# Editing a minibinder against ribonuclease P protein component 4

The binder covered a surface of ribonuclease P protein component 4 where a positively charged helix end, loops bearing exposed hydrophobic side chains, and a strand edge lie together.

Target sequence: MLSKKEIAKKRIEKLFELAEEELRKGNLERTKRYIYLARKIGMKCQYTLPRELKRKFCKKCNMLLIPGISCEVRLNKKTKTINIKCFNCNYIKRYPYGKQDRGEFNKTRRKIEK

Starting binder, 91 residues: QSRYERIKRRLERLVRRLERYIKKGKIRRARRVARRLRRLLRRHSQLAFRILHEMQQEGRSFDEIFNFLESMQREAKNGNEAGFFPGHHHQ

All structures and binding outcomes here were computed, with no experimental measurements behind them. Each variant was made from, and compared with, the best design so far.

## Leu69 to Ser, Phe84 to Trp

Binder Leu69, in helix 4, rested on target Ile69; loop residue Phe84 had no steady partner. The pair greatly weakened predicted affinity, and no reliable pose emerged. Losing leucine's hydrophobic contact may have mattered, though either edit could be responsible.

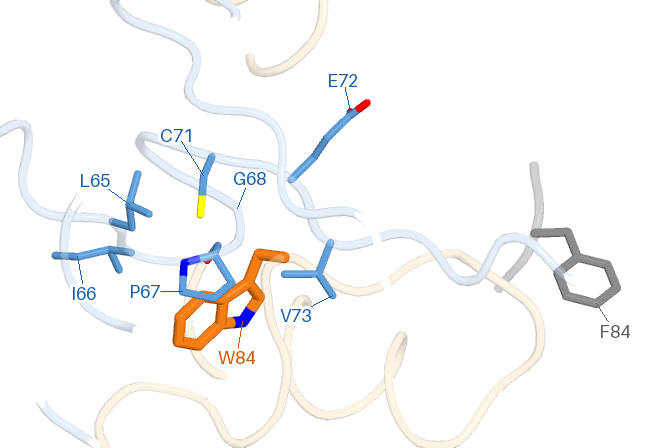
Phe84 to Trp, overlaid on the earlier pose near target Pro67 and Val73, with the old side chain gray, the new orange and target residues blue. The close-ups each come from a single predicted structure, whose polar contacts are dashed; only those that persist from model to model count as bonds in the text.

## Leu41 to Ile, Phe66 to Met

Leu41, in binder helix 2, touched target Phe87, while Phe66, in helix 4, covered target Arg24 and Ile69. With both edits, computed affinity fell sharply. The binder's placement became uncertain, suggesting that shape mattered beyond hydrophobicity.

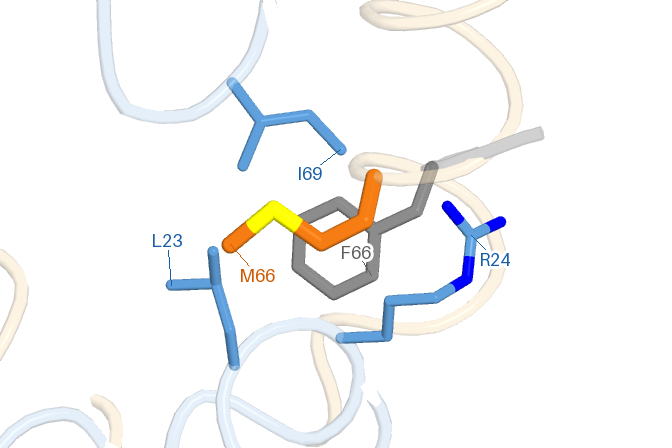
Phe66 to Met beside target Leu23, Arg24 and Ile69.

## Gln46 to Arg, His53 to Ile

In binder helix 3, Gln46 hydrogen-bonded to target Asn88, and His53 to target Asn27 and the Lys25 backbone. These edits were predicted to be highly detrimental. In a shifted pose, Arg46 grazed the target and Ile53 met target Gly26 and Leu28. The lost hydrogen bonds were a plausible cause.

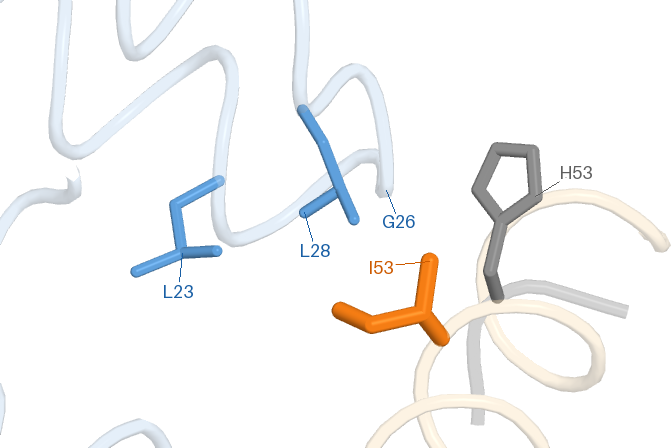
His53 to Ile near target Gly26 and Leu28, with the old binder overlaid on the new pose.

## Asp63 to Gln, Gln73 to Tyr

In binder helix 4, Asp63 formed a salt bridge with target Arg24, and Gln73 hydrogen-bonded to the target's Val73 backbone. The change seemed to hurt modelled binding. The pose moved and both interactions disappeared, although Tyr73 still lay against target Pro67 and Gly68. Either loss might have contributed.

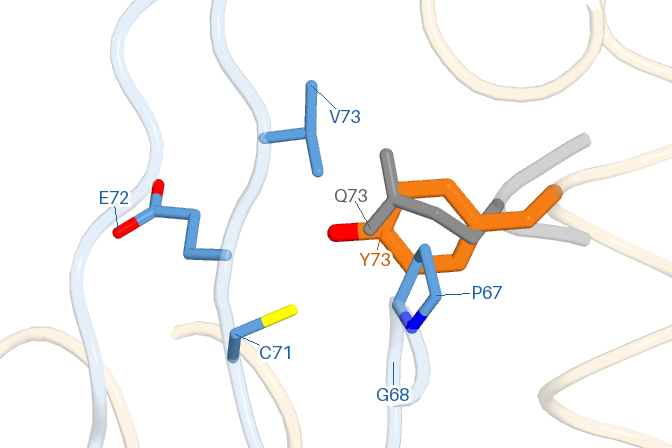
Gln73 to Tyr beside target Pro67, Gly68 and Val73.

## Asn67 to Glu

Asn67, in binder helix 4, hydrogen-bonded to target Arg24. The edit improved predicted affinity and was carried forward. Glu67 had no steady partner, and binder Asp63 lost its salt bridge, so these contacts did not explain the gain. Added negative charge may have suited this basic target.

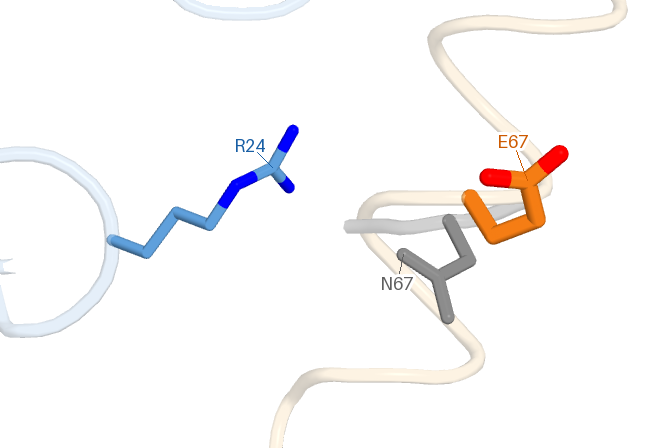
Asn67 to Glu near target Arg24.

## Gln73 to Thr, Phe85 to Glu

In the Glu67 design, binder Gln73 kept its backbone bond, and loop residue Phe85 nestled against target Arg55, Pro67, Val73 and Ile84. With both replaced, expected affinity fell steeply. The binder shifted, Thr73 reached only target Pro67, and Glu85 made no lasting contact. Shorter reach and a charge facing a hydrophobic patch were both possible causes.

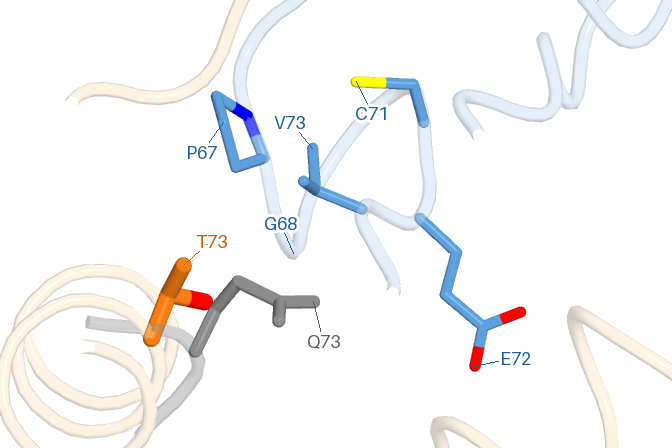
Gln73 to Thr beside target Pro67, Gly68 and Val73.

## Leu41 to Val

Binder Leu41 leaned on target Phe87. Valine was predicted to be strongly detrimental. It still touched that ring, but the pose moved and binder Arg42 and Ser45 lost their packing against it. Leucine's length probably set the spacing for its neighbors.

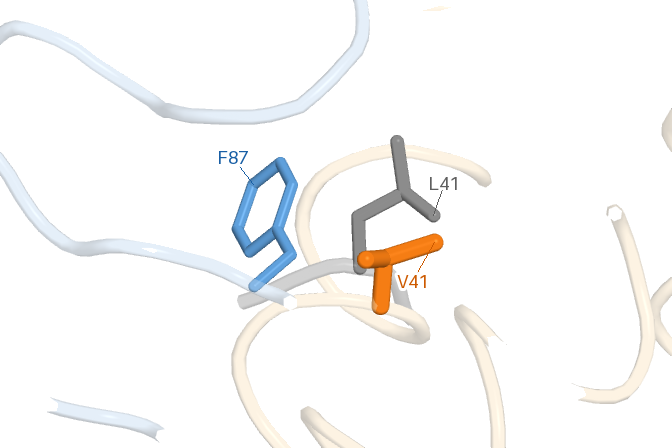
Leu41 to Val at target Phe87, with the old binder overlaid on the new pose.

## Leu69 to Phe, Asn80 to Leu

Binder Leu69 now only brushed target Gly68 and Ile69, as loop residue Asn80 did target Leu75. The change seemed to hurt badly in the prediction. No dependable pose remained; perhaps light contact did not mean room for more bulk.

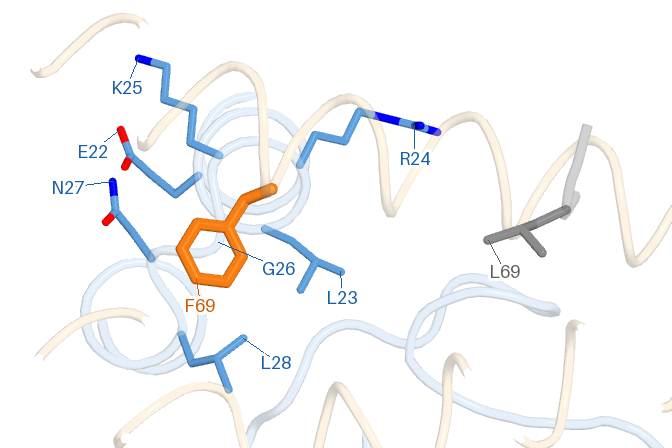
Leu69 to Phe, overlaid on the earlier pose, with target Glu22 through Leu28.

## Arg38 to Asp, Glu81 to Gln

Arg38, in binder helix 2, lay against target Gly68 and Phe87, and loop residue Glu81 against target Val73. The edits severely weakened computed affinity, leaving the pose unresolved. Aspartate may have lacked arginine's reach, but its effect was not isolated.

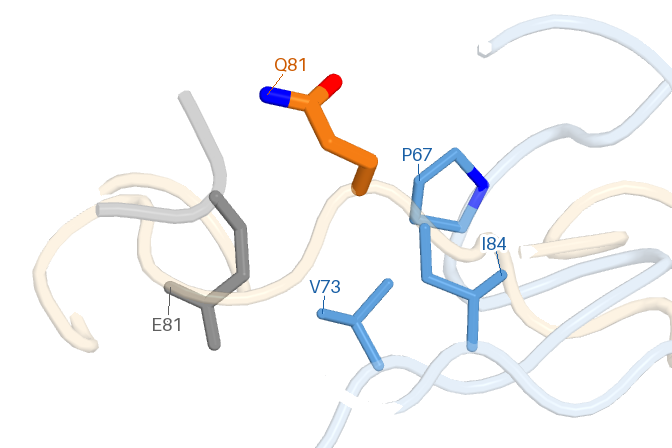
Glu81 to Gln, overlaid on the earlier pose near target Pro67, Val73 and Ile84.

## Glu81 to Phe, Phe84 to Leu

Binder Glu81 touched target Val73, and Phe84 by now sat against target Arg55, Ile82, Ile84 and Tyr95. Predicted affinity fell in this variant. Phe81 added contact with target Pro67, while Leu84 lost target Ile84. The smaller side chain possibly filled that patch less well.

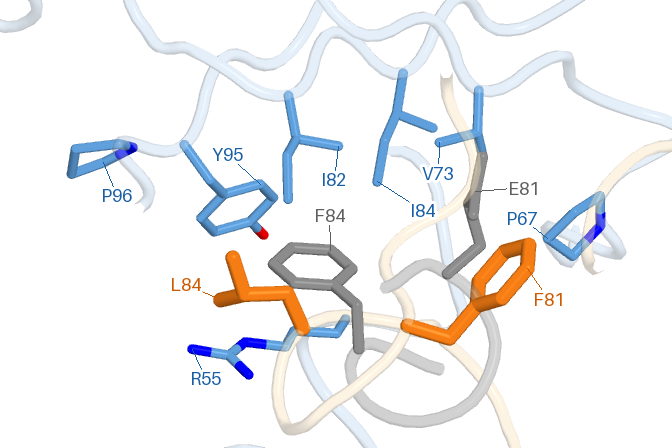
Phe84 to Leu and Glu81 to Phe among target Arg55, Pro67, Val73, Ile82, Ile84 and Tyr95.

## Gln56 to Met, Phe84 to Val

Gln56, in binder helix 3, hydrogen-bonded to the backbone of target Arg24 and Lys25; Phe84 covered the patch around target Ile82. The pair was predicted to be very detrimental. The binder moved, Met56 merely skimmed the helix end, and Val84 had no steady contact. Lost hydrogen bonding, lost packing or both probably contributed.

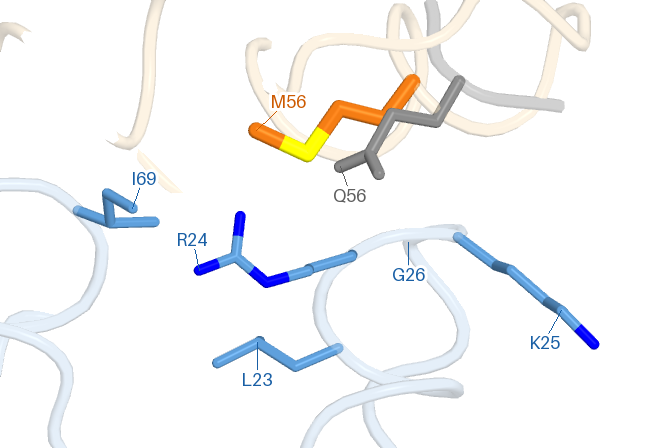
Gln56 to Met near target Arg24 and Lys25, with the old binder overlaid on the new pose.

## His53 to Val

Binder His53 hydrogen-bonded to target Asn27 and the Lys25 backbone. This single edit seemed to hurt modelled binding greatly. No trustworthy pose was found, plausibly because valine's short, nonpolar side chain cannot make such bonds.

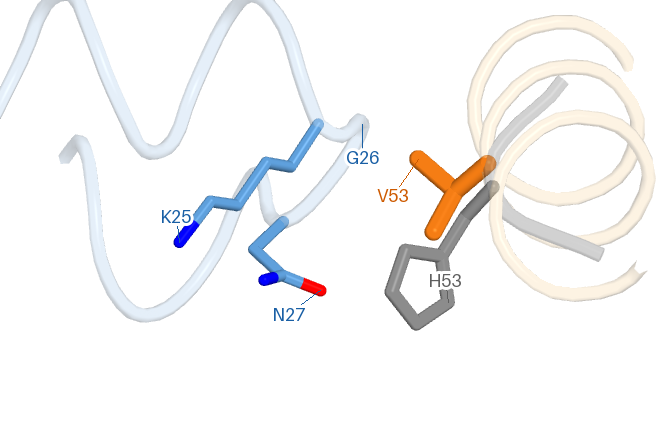
His53 to Val, overlaid on the earlier pose near target Lys25, Gly26 and Asn27.

## Leu69 to Val

Binder Leu69 made only glancing contact with target Gly68 and Ile69. Valine greatly weakened predicted affinity. That contact vanished, and binder Arg38 and Arg42 slid off target Phe87. Leucine may have supported the binder's own packing, and valine is also less suited to helices.

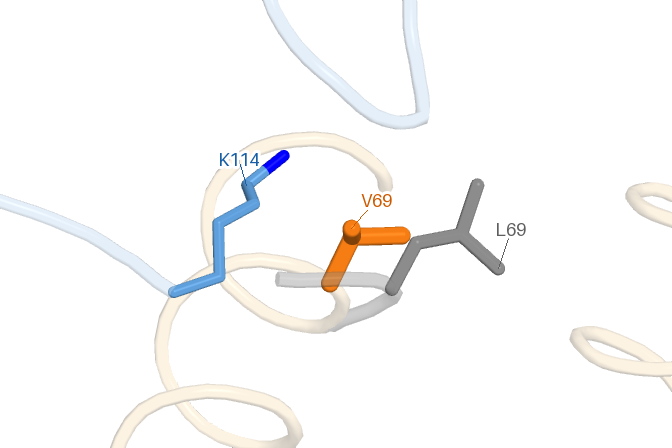
Leu69 to Val with target Lys114, the old binder overlaid on the new pose.

## Glu70 to Phe

Glu70, in binder helix 4, formed a salt bridge with target Arg24 and touched target Ile66 and Ile69. With phenylalanine there, expected affinity plunged. The binder could not be placed reliably, probably because a bulky neutral ring had replaced the charge partner.

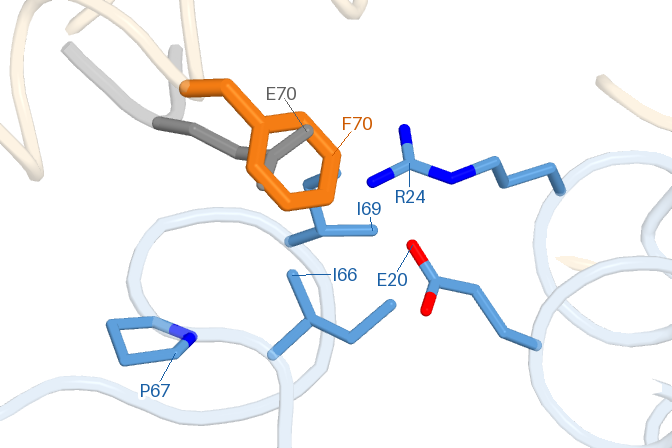
Glu70 to Phe, overlaid on the earlier pose near target Arg24, Ile66 and Ile69.

## His53 to Ile, Glu70 to Asp

Binder His53 and Glu70 held the target's helix end at Lys25 and Arg24, respectively. Editing both was predicted to be severely detrimental, and no clear pose emerged. Aspartate kept the charge with less reach, but losing histidine might alone have sufficed.

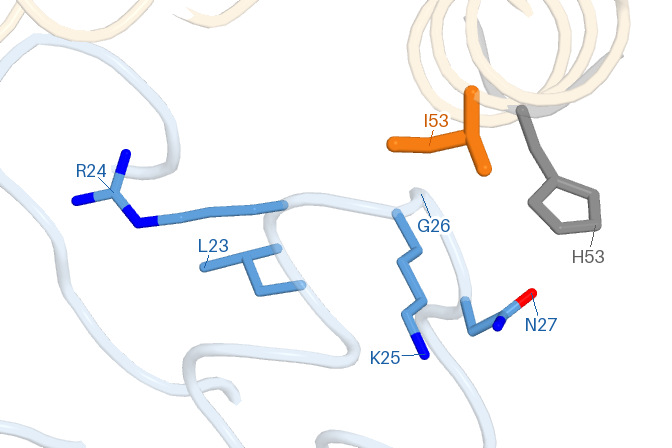
His53 to Ile, overlaid on the earlier pose near target Leu23 through Asn27.

## Gln57 to Lys, Phe66 to Trp

Gln57, in binder helix 3, had no steady partner, while Phe66 rested on target Arg24 and Ile69. The change seemed to help predicted binding, and both edits were kept. Trp66 preserved the packing and added a hydrogen bond to the target's Arg24 backbone, while Lys57 stayed unengaged. Tryptophan's ring NH offered a plausible explanation, though neither edit was tested alone.

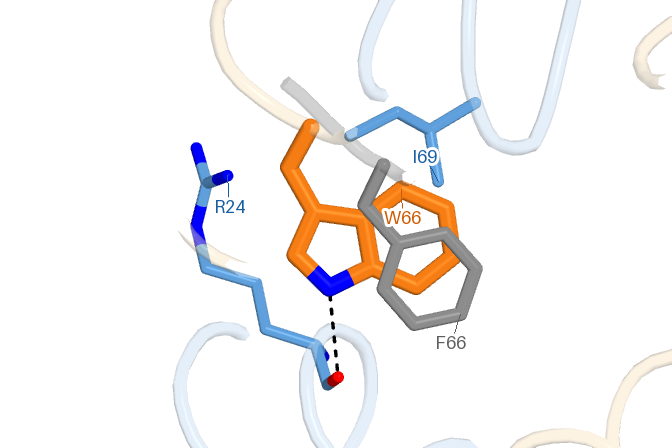
Phe66 to Trp beside target Arg24 and Ile69.

## Asp63 to Asn

Binder Asp63 no longer had a steady target contact. The edit sharply weakened computed affinity. Asn63 had no partner either, yet the pose shifted and packing around target Phe87 was lost. Local contacts did not explain this; longer-range attraction may have mattered.

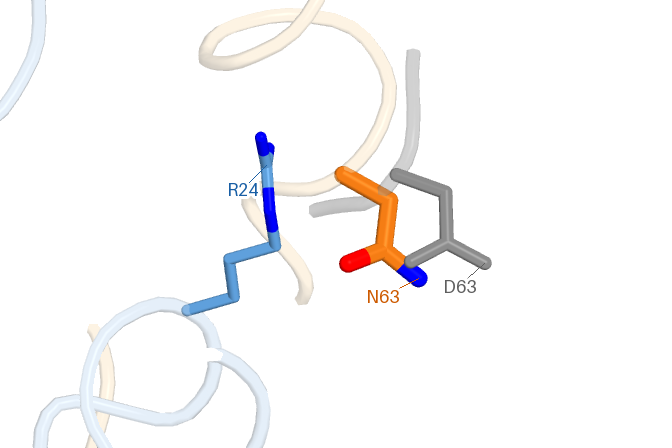
Asp63 to Asn near target Arg24.

## The resulting design and what the target wants

The best design overall carried Asn67 to Glu, Gln57 to Lys and Phe66 to Trp. It was predicted to bind better than the start, with a confidently modelled interface.

Final sequence: QSRYERIKRRLERLVRRLERYIKKGKIRRARRVARRLRRLLRRHSQLAFRILHEMQKEGRSFDEIWEFLESMQREAKNGNEAGFFPGHHHQ

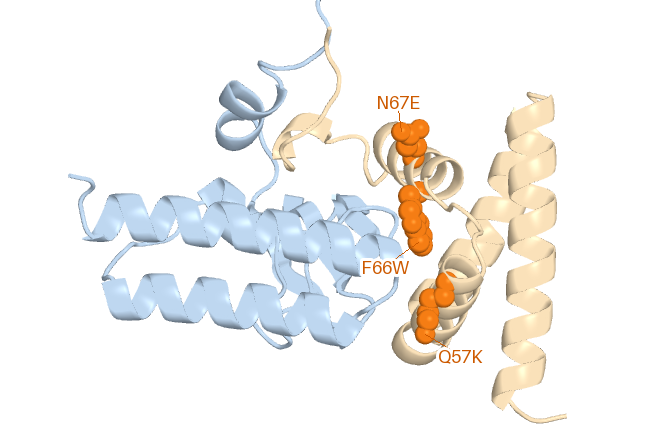
The whole final complex, with the target pale blue, the binder pale orange and side chains that differ from the start as orange spheres.

At the target's helix end, the predictions favor side chains that hydrogen-bond to backbone: binder His53, Gln56 and Trp66. Nearby, binder Phe49, never edited, supplied hydrophobic packing, and Glu70 paired with target Arg24. Acidic residues were also favored at binder positions 63 and 67, even without steady contacts.

Around target Phe87, the predictions favor binder Leu41 flanked by the long side chains of Arg38 and Arg42. Along the target's strands, they favor binder Gln73 for backbone bonding and aromatic rings at 84 and 85, although that evidence came from paired edits.

They argue against shortening binder Leu41 or Leu69, trading polar anchors for purely hydrophobic side chains, and assuming that a residue with little target contact is free to change.